# Side-chain choices for a minibinder against a DUF1877 protein

The site on this DUF1877 family protein from Cupriavidus metallidurans poses a mixed chemical problem. Nonpolar side chains on its strands and loops lie among glutamates and exposed backbone groups, so a binder must cover greasy surface while giving polar groups a partner or leaving them in water.

Target sequence: MSLGPFYAAVKNLTKLEGYDPDYPGTWPHRTIEIEVDAEYPEYPEGLEVGALYQYESEENYWLNADQDMYFFKWREKLVQMVGEKSVEEAEGQFPFCELIRHQGSTGGTIGPVVCEKIASDFDAWEAAARSLGDERFFEYYVHIRRAFEFARGTGAVSLCVLF

Starting binder, 82 residues: MSSEEIAEEILDLIGQLGDEFYEEYKPFIDSVFEGDENPVRILRALIFKFRFIAEESDEPELIEKIIAKLRKLKKKAKKAQQ

Backbone model:
Amino acid sequence: MSLGPFYAAVKNLTKLEGYDPDYPGTWPHRTIEIEVDAEYPEYPEGLEVGALYQYESEENYWLNADQDMYFFKWREKLVQMVGEKSVEEAEGQFPFCELIRHQGSTGGTIGPVVCEKIASDFDAWEAAARSLGDERFFEYYVHIRRAFEFARGTGAVSLCVLF
Amino acid sequence: MSSEEIAEEILDLIGQLGDEFYEEYKPFIDSVFEGDENPVRILRALIFKFRFIAEESDEPELIEKIIAKLRKLKKKAKKAQQ
Repeated sequence: MSLGPFYAAVKNLTKLEGYDPDYPGTWPHRTIEIEVDAEYPEYPEGLEVGALYQYESEENYWLNADQDMYFFKWREKLVQMVGEKSVEEAEGQFPFCELIRHQGSTGGTIGPVVCEKIASDFDAWEAAARSLGDERFFEYYVHIRRAFEFARGTGAVSLCVLF
Repeated sequence: MSSEEIAEEILDLIGQLGDEFYEEYKPFIDSVFEGDENPVRILRALIFKFRFIAEESDEPELIEKIIAKLRKLKKKAKKAQQ
């Protein structure tokens, strides 16, 4: 078993009222607190930062069993597939940009608006991803896509990164 | 609270879940003692992982109590980093 990196996905969020964020022992079952990465304050859009939400279900999508840190190489291939030079050089809006820029964050919640955009990017680029002929790349593509499909609608995704 | 004090509390909490939990997760907490990892990141990851385990458990009460304590510790840890 590993602590990371992984995407933690939750499905069908409903805002909770009347609970104290400082007393988690009193929270209902299946509760999350919405966090923001100050560098990417737009990512939790659709949710209220610092608020508590109850979810219907959760899933974890592990990214790393490999000693070669393939997740980072996967991200470079993803960016190159959509026509950008590298993760470092890519600027502005491009497919998967929100997914790529969220690296290294410890606390940002990807809310339903950005989850939908990322899921749509995965939909739009599946044929291209398959056509690369790189089995390992496509396995990660499908695996990570599942996190955003799981959360799609009114859910959220968080990246938990431990290196 | 120092990062070392936070790491010690995390080990105590996962130890309350049993030796198997302690041995499995201790290496990640050791990285905090070595200065290689942010304890808030570890707390966040453990909370998500233990929620998953609790959903599958026949007796989730202890795991849920530990999750609540980890969440409180995470808030303390975040304040200490401000």

Every outcome here comes from a computed score and every structure from a model; neither is measured.

At the start, binder helix 2 lies against target Met1 and Leu3. Helix 3 crosses the strands carrying target Phe6 and Cys160, and helix 4 meets the loop around target Pro24 and Trp27, along with Glu33 and Glu35. Each mutant is compared with the parent sequence, meaning the best design so far.

## E24A/L46K/K74F

E24A/L46K/K74F is predicted to weaken binding. In the parent, binder Glu24 rests against target Met1, Lys74 pairs with target Glu35, and Leu46 has no consistent partner across the interface. The mutant cannot be placed reliably. Phenylalanine cannot keep the salt bridge, but the three effects are not separable.

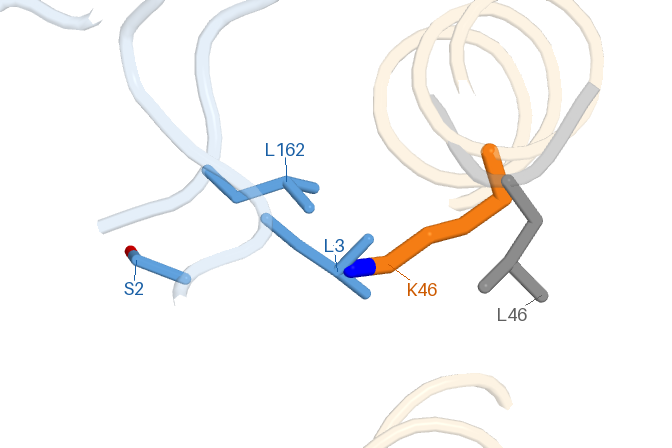
L46K overlaid on the parent pose near target Ser2, Leu3 and Leu162, with the old side chain gray, the new one orange and target residues blue. Dashes in these pictures mark polar contacts in a single prediction; a bond that most other predictions lack is treated as absent in the text.

## I53E

I53E leaves the score essentially unchanged and is not kept. Either side chain at this helix 3 position only grazes target Met1, which may be why a charge is tolerated. Binder Arg51 gains contact with target Glu58, without evident benefit.

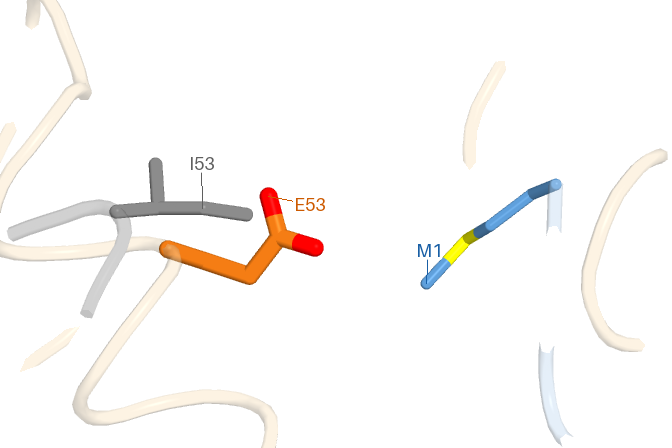
I53E beside target Met1.

## E24A/R51K/E55K

E24A/R51K/E55K is inferior by the score. On the parent's helix 3, Arg51 hydrogen-bonds to target Tyr55 and Glu55 forms a salt bridge with target Arg30. Lysine has less reach than arginine and the opposite charge to glutamate, so both interactions could suffer. However, the mutant's position is uncertain, and E24A may also contribute.

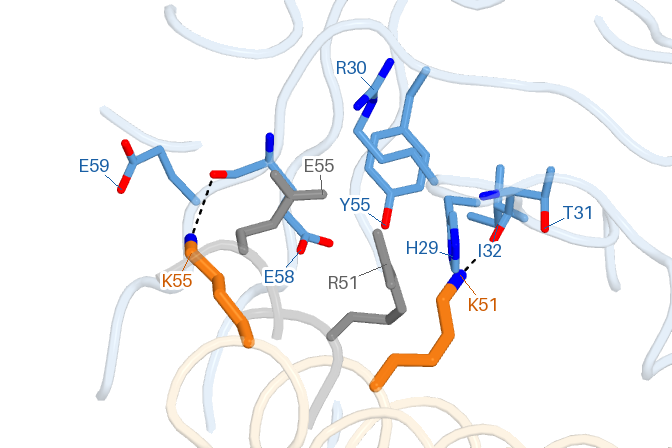
R51K and E55K with target Arg30, Tyr55, Glu58 and their neighbors.

## E24A

On its own, E24A is computed to be unfavorable. It shortens the helix 2 side chain that lies against target Met1, and no dependable binding geometry emerges. Glutamate may supply useful packing or charge balance. This mutation could account for the losses in the earlier mutants containing it, though that does not clear its companions.

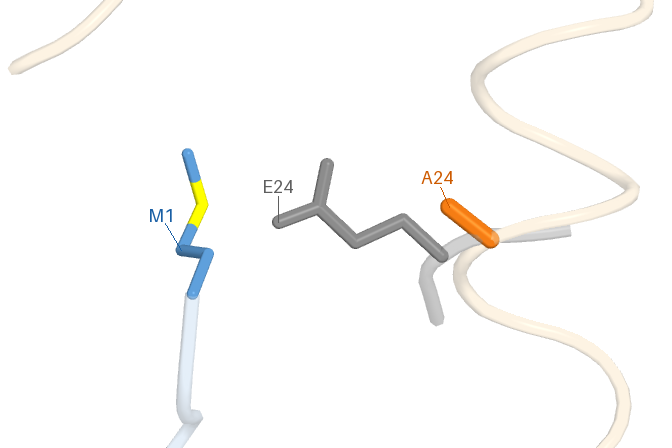
E24A superimposed on the parent pose beside target Met1.

## E24Y/F52N/K74N

A predicted loss follows from E24Y/F52N/K74N. Tyrosine alters the contact with target Met1, and Asn74 lacks the charge that pairs with target Glu35. Binder Phe52 hydrogen-bonds to target Glu58 through the backbone, which asparagine could in principle preserve. Without a trustworthy model of the complex, the cause stays open.

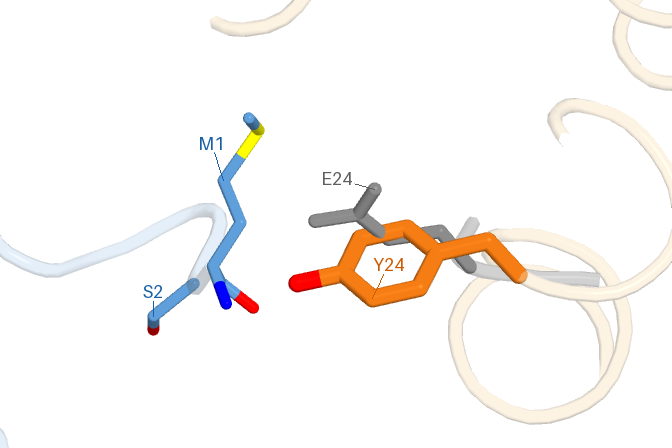
E24Y laid onto the parent pose near target Met1 and Ser2.

## R44S/F52K/R71F

R44S/F52K/R71F is expected to weaken binding. In the parent, binder Arg44 pairs with target Glu35 and hydrogen-bonds to Ser158, while binder Arg71 lies against target Pro24 and Trp27 and bonds to the Thr31 backbone. Removing both arginines and the Phe52 ring plausibly sacrifices polar anchoring and nonpolar surface, although the mutant's placement is too uncertain to confirm this.

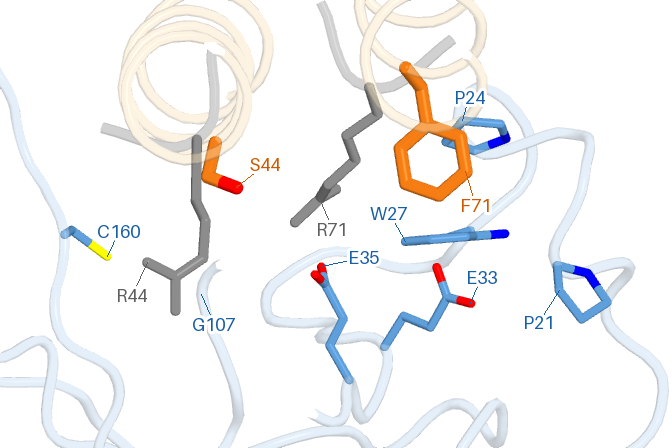
R71F and R44S with target residues including Pro24, Trp27, Glu35 and Gly107.

## L46V

L46V brings a large predicted loss. Binder Leu46, in helix 3, makes no steady contact with the target, and the mutant has no reliable docked arrangement, so contacts do not explain the result. Valine is shorter and less suited to helices, and may disturb the binder's own packing.

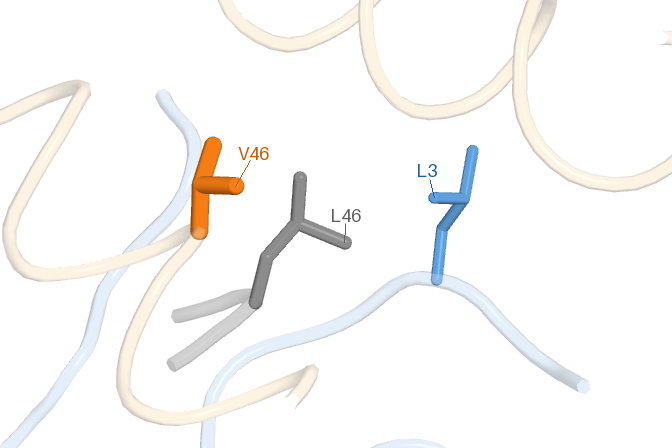
L46V near target Leu3.

## F28Y/R51Y/F52K

By the score, F28Y/R51Y/F52K is inferior to the parent sequence. It adds a hydroxyl where binder Phe28 meets target Leu3, replaces the arginine that bonds to target Tyr55, and exchanges the Phe52 ring for a charge. Any of these could matter, and the complex is too poorly defined to say which.

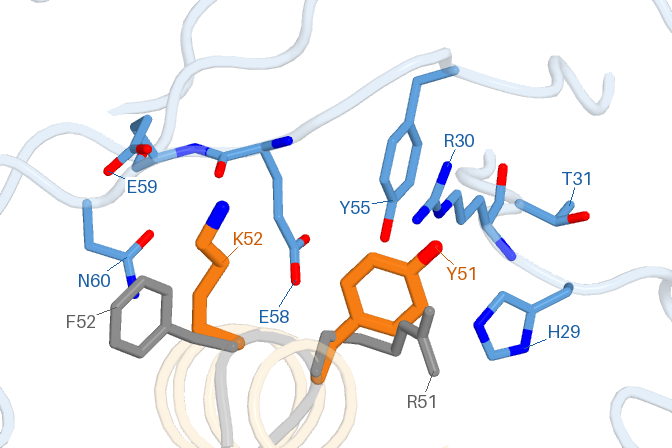
R51Y and F52K overlaid on the parent pose near target Tyr55, Glu58 and Asn60.

## A54E/E55S/R71Y

A54E/E55S/R71Y is predicted to strengthen binding and becomes the parent sequence. On helix 4, Tyr71 keeps the arginine's packing against target Pro24 and Trp27, while its hydrogen bond moves from the backbone of target Thr31 to that of Glu33. An aromatic ring with a polar tip plausibly suits this mixed surface.

On helix 3, Glu54 only brushes target His29, and Ser55 gives up the salt bridge to target Arg30 for a glancing contact with Glu58. Binder Arg44 also loses its bond to target Ser158. Tyr71 offers an appealing explanation, but no mutant isolates it, so the gain belongs to the set.

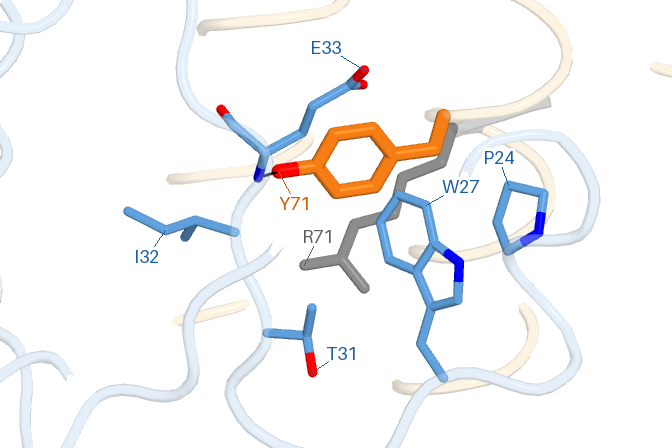
R71Y among target Pro24, Trp27, Thr31, Ile32 and Glu33.

## R41E

The charge reversal R41E is computed to be favorable and is carried forward. This helix 3 position touches target Ser105 both before and after. Elsewhere, binder Arg51 gains contact with target Glu58 and Lys75 with target Pro24, while binder Glu37 and Lys49 lose contact with target Leu162 and Leu3, respectively. The local contact does not explain the gain; a small shift in how the binder sits might.

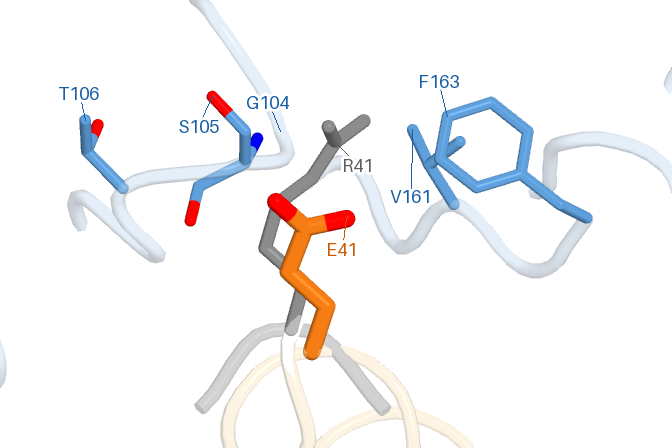
R41E near target Gly104, Ser105, Thr106, Val161 and Phe163.

## K74R

K74R is neutral by the score, and lysine stays. Arginine preserves the salt bridge from helix 4 to target Glu35, but binder Arg44 loses its own bridge to that residue. The two arginines may be competing for one carboxylate.

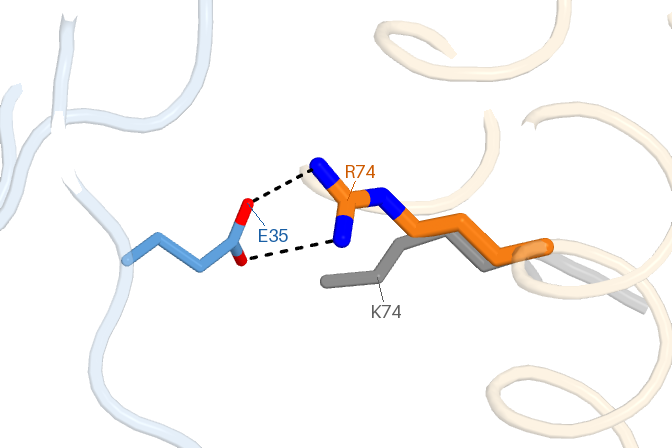
K74R beside target Glu35.

## A45L

For A45L, the prediction is weaker binding. Binder Ala45 sits on helix 3 against target Phe6 and Leu162. Leucine keeps Leu162 and reaches target Leu3, Cys160 and Val161, but loses Phe6, and binder Arg51 comes away from target Glu58. The extra bulk may prop the helix off the strands, so touching more residues need not mean a better fit.

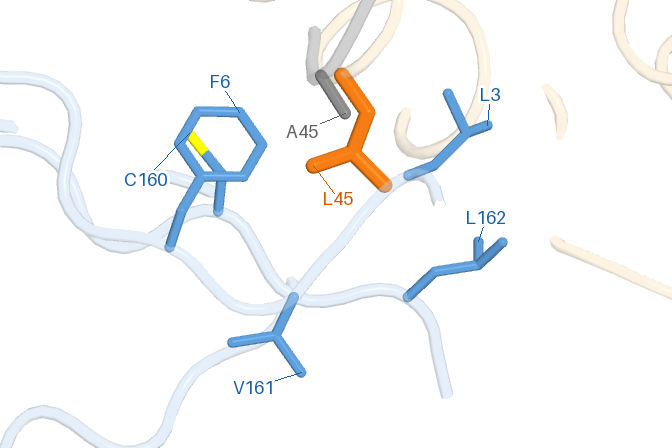
A45L among target Leu3, Phe6, Cys160, Val161 and Leu162.

## E64N

E64N is computed to be unfavorable. Glu64, on binder helix 4, lies against target His29 and hydrogen-bonds to the Arg30 backbone. Asparagine retains only the packing, perhaps because it is shorter and uncharged. A new bond from binder Glu54 to target His29 appears, while one from binder Ser55 to target Glu58 disappears.

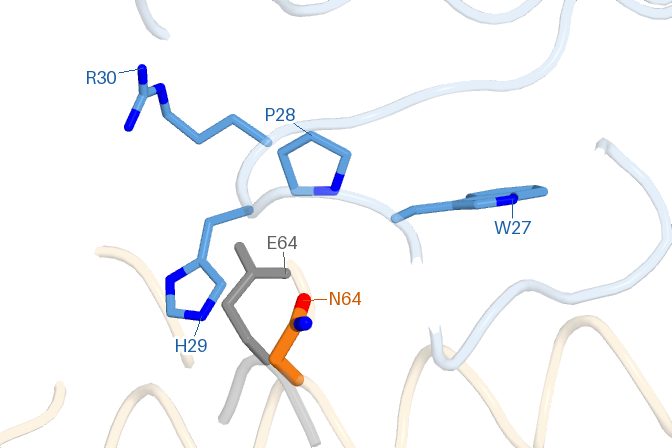
E64N beside target Trp27, Pro28, His29 and Arg30.

## K75E

K75E gives a predicted loss. From helix 4, Lys75 bonds to the backbone of target Pro21, lies along Pro24 and Trp27, and pairs with Glu33. Glutamate forfeits these interactions and puts a negative charge near Glu33, making repulsion a likely contributor. Binder Arg51 also loses contact with target Glu58, and binder Glu64 its bond to target Arg30.

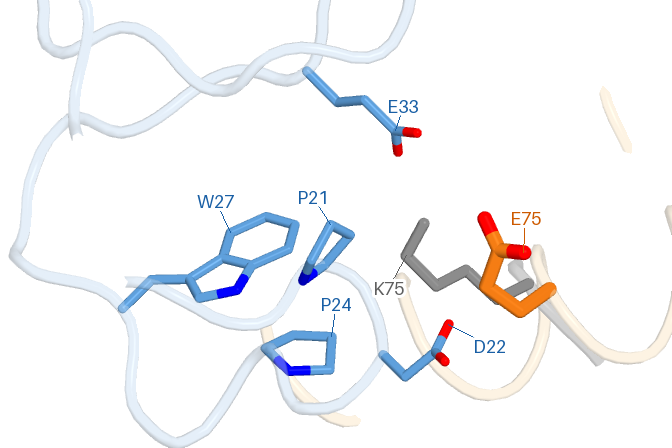
K75E with target Pro21, Asp22, Pro24, Trp27 and Glu33.

## R51Y/F52G/E64R

R51Y/F52G/E64R is far inferior by the score. The parent's Arg51 bonds to target Tyr55 and the Thr31 backbone, and its Glu64 to the target Arg30 backbone. Binder Phe52 only skims target Glu58 through Asn60, but glycine there could destabilize helix 3. The mutant has no convincing placement, so the loss cannot be divided among the mutations.

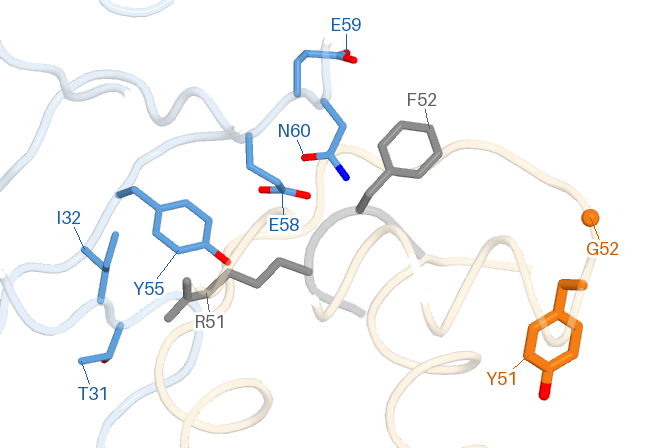
R51Y and F52G superimposed on the parent pose near target Thr31, Tyr55, Glu58 and Asn60.

## F48L

F48L produces a large predicted gain and is kept. In the middle of helix 3, leucine retains contact with target Phe6, Ser158 and Cys160 while giving up Ala8 and Ile32. Binder Tyr25 now meets target Leu3, Phe28 reaches target Leu162, and Arg51 forms a salt bridge with target Glu58.

In exchange, binder Lys49 leaves target Trp62, and Arg51 loses its bond to target Thr31 and its packing against Tyr55. The smaller side chain may let the helices settle more comfortably across the site.

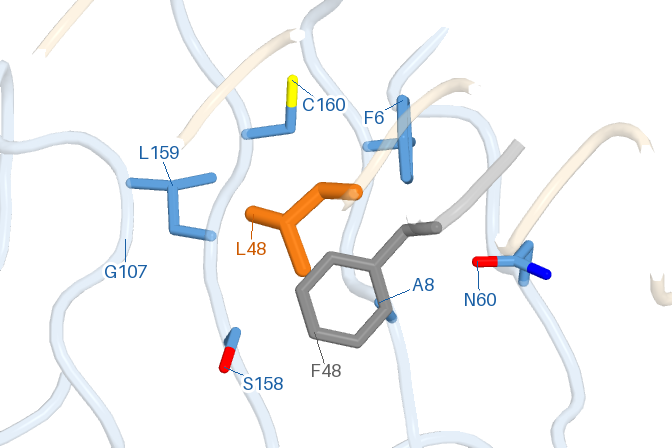
F48L with target residues including Phe6, Ala8, Ser158 and Cys160.

## R41E/F48L/A54E/E55S/R71Y

The best design overall carries these five mutations. It is far superior to the start by the score, and its interface is modelled with confidence.

Final sequence: MSSEEIAEEILDLIGQLGDEFYEEYKPFIDSVFEGDENPVEILRALILKFRFIESESDEPELIEKIIAKLYKLKKKAKKAQQ

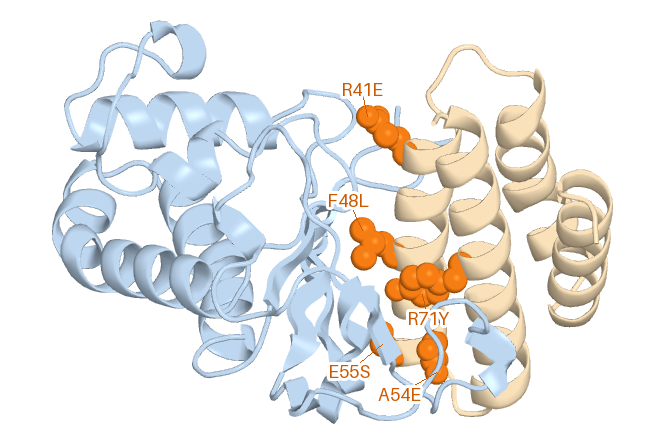
The final complex, with the target pale blue, the binder pale orange and side chains that differ from the start as orange spheres.

## What this target wants

The predictions favor compact nonpolar side chains at the center of binder helix 3: alanine at 45 against target Leu3 and Leu162, and leucine at 48 over target Phe6 and Cys160. Leucine is also preferred at 46, where it contacts target Leu3 in the final model. Binder Tyr25, Phe28 and Phe52 add aromatic packing around this center, although none is tested alone.

Around the edge, they favor keeping binder Glu24 at target Met1, Glu64 at the target Arg30 backbone, Lys75 at target Glu33, and lysine or arginine at 74 for target Glu35. Glutamate is preferred to arginine at 41, for unclear reasons. Binder Arg44 and Arg51 pair with target Glu35 and Glu58, and Tyr71 covers target Pro24 and Trp27, but support for these three comes only from modelled contacts and combined mutations.

The predictions argue against extra bulk at binder positions 45 and 48, valine at 46, shortening Glu24 or Glu64, and an acidic side chain at 75 facing target Glu33.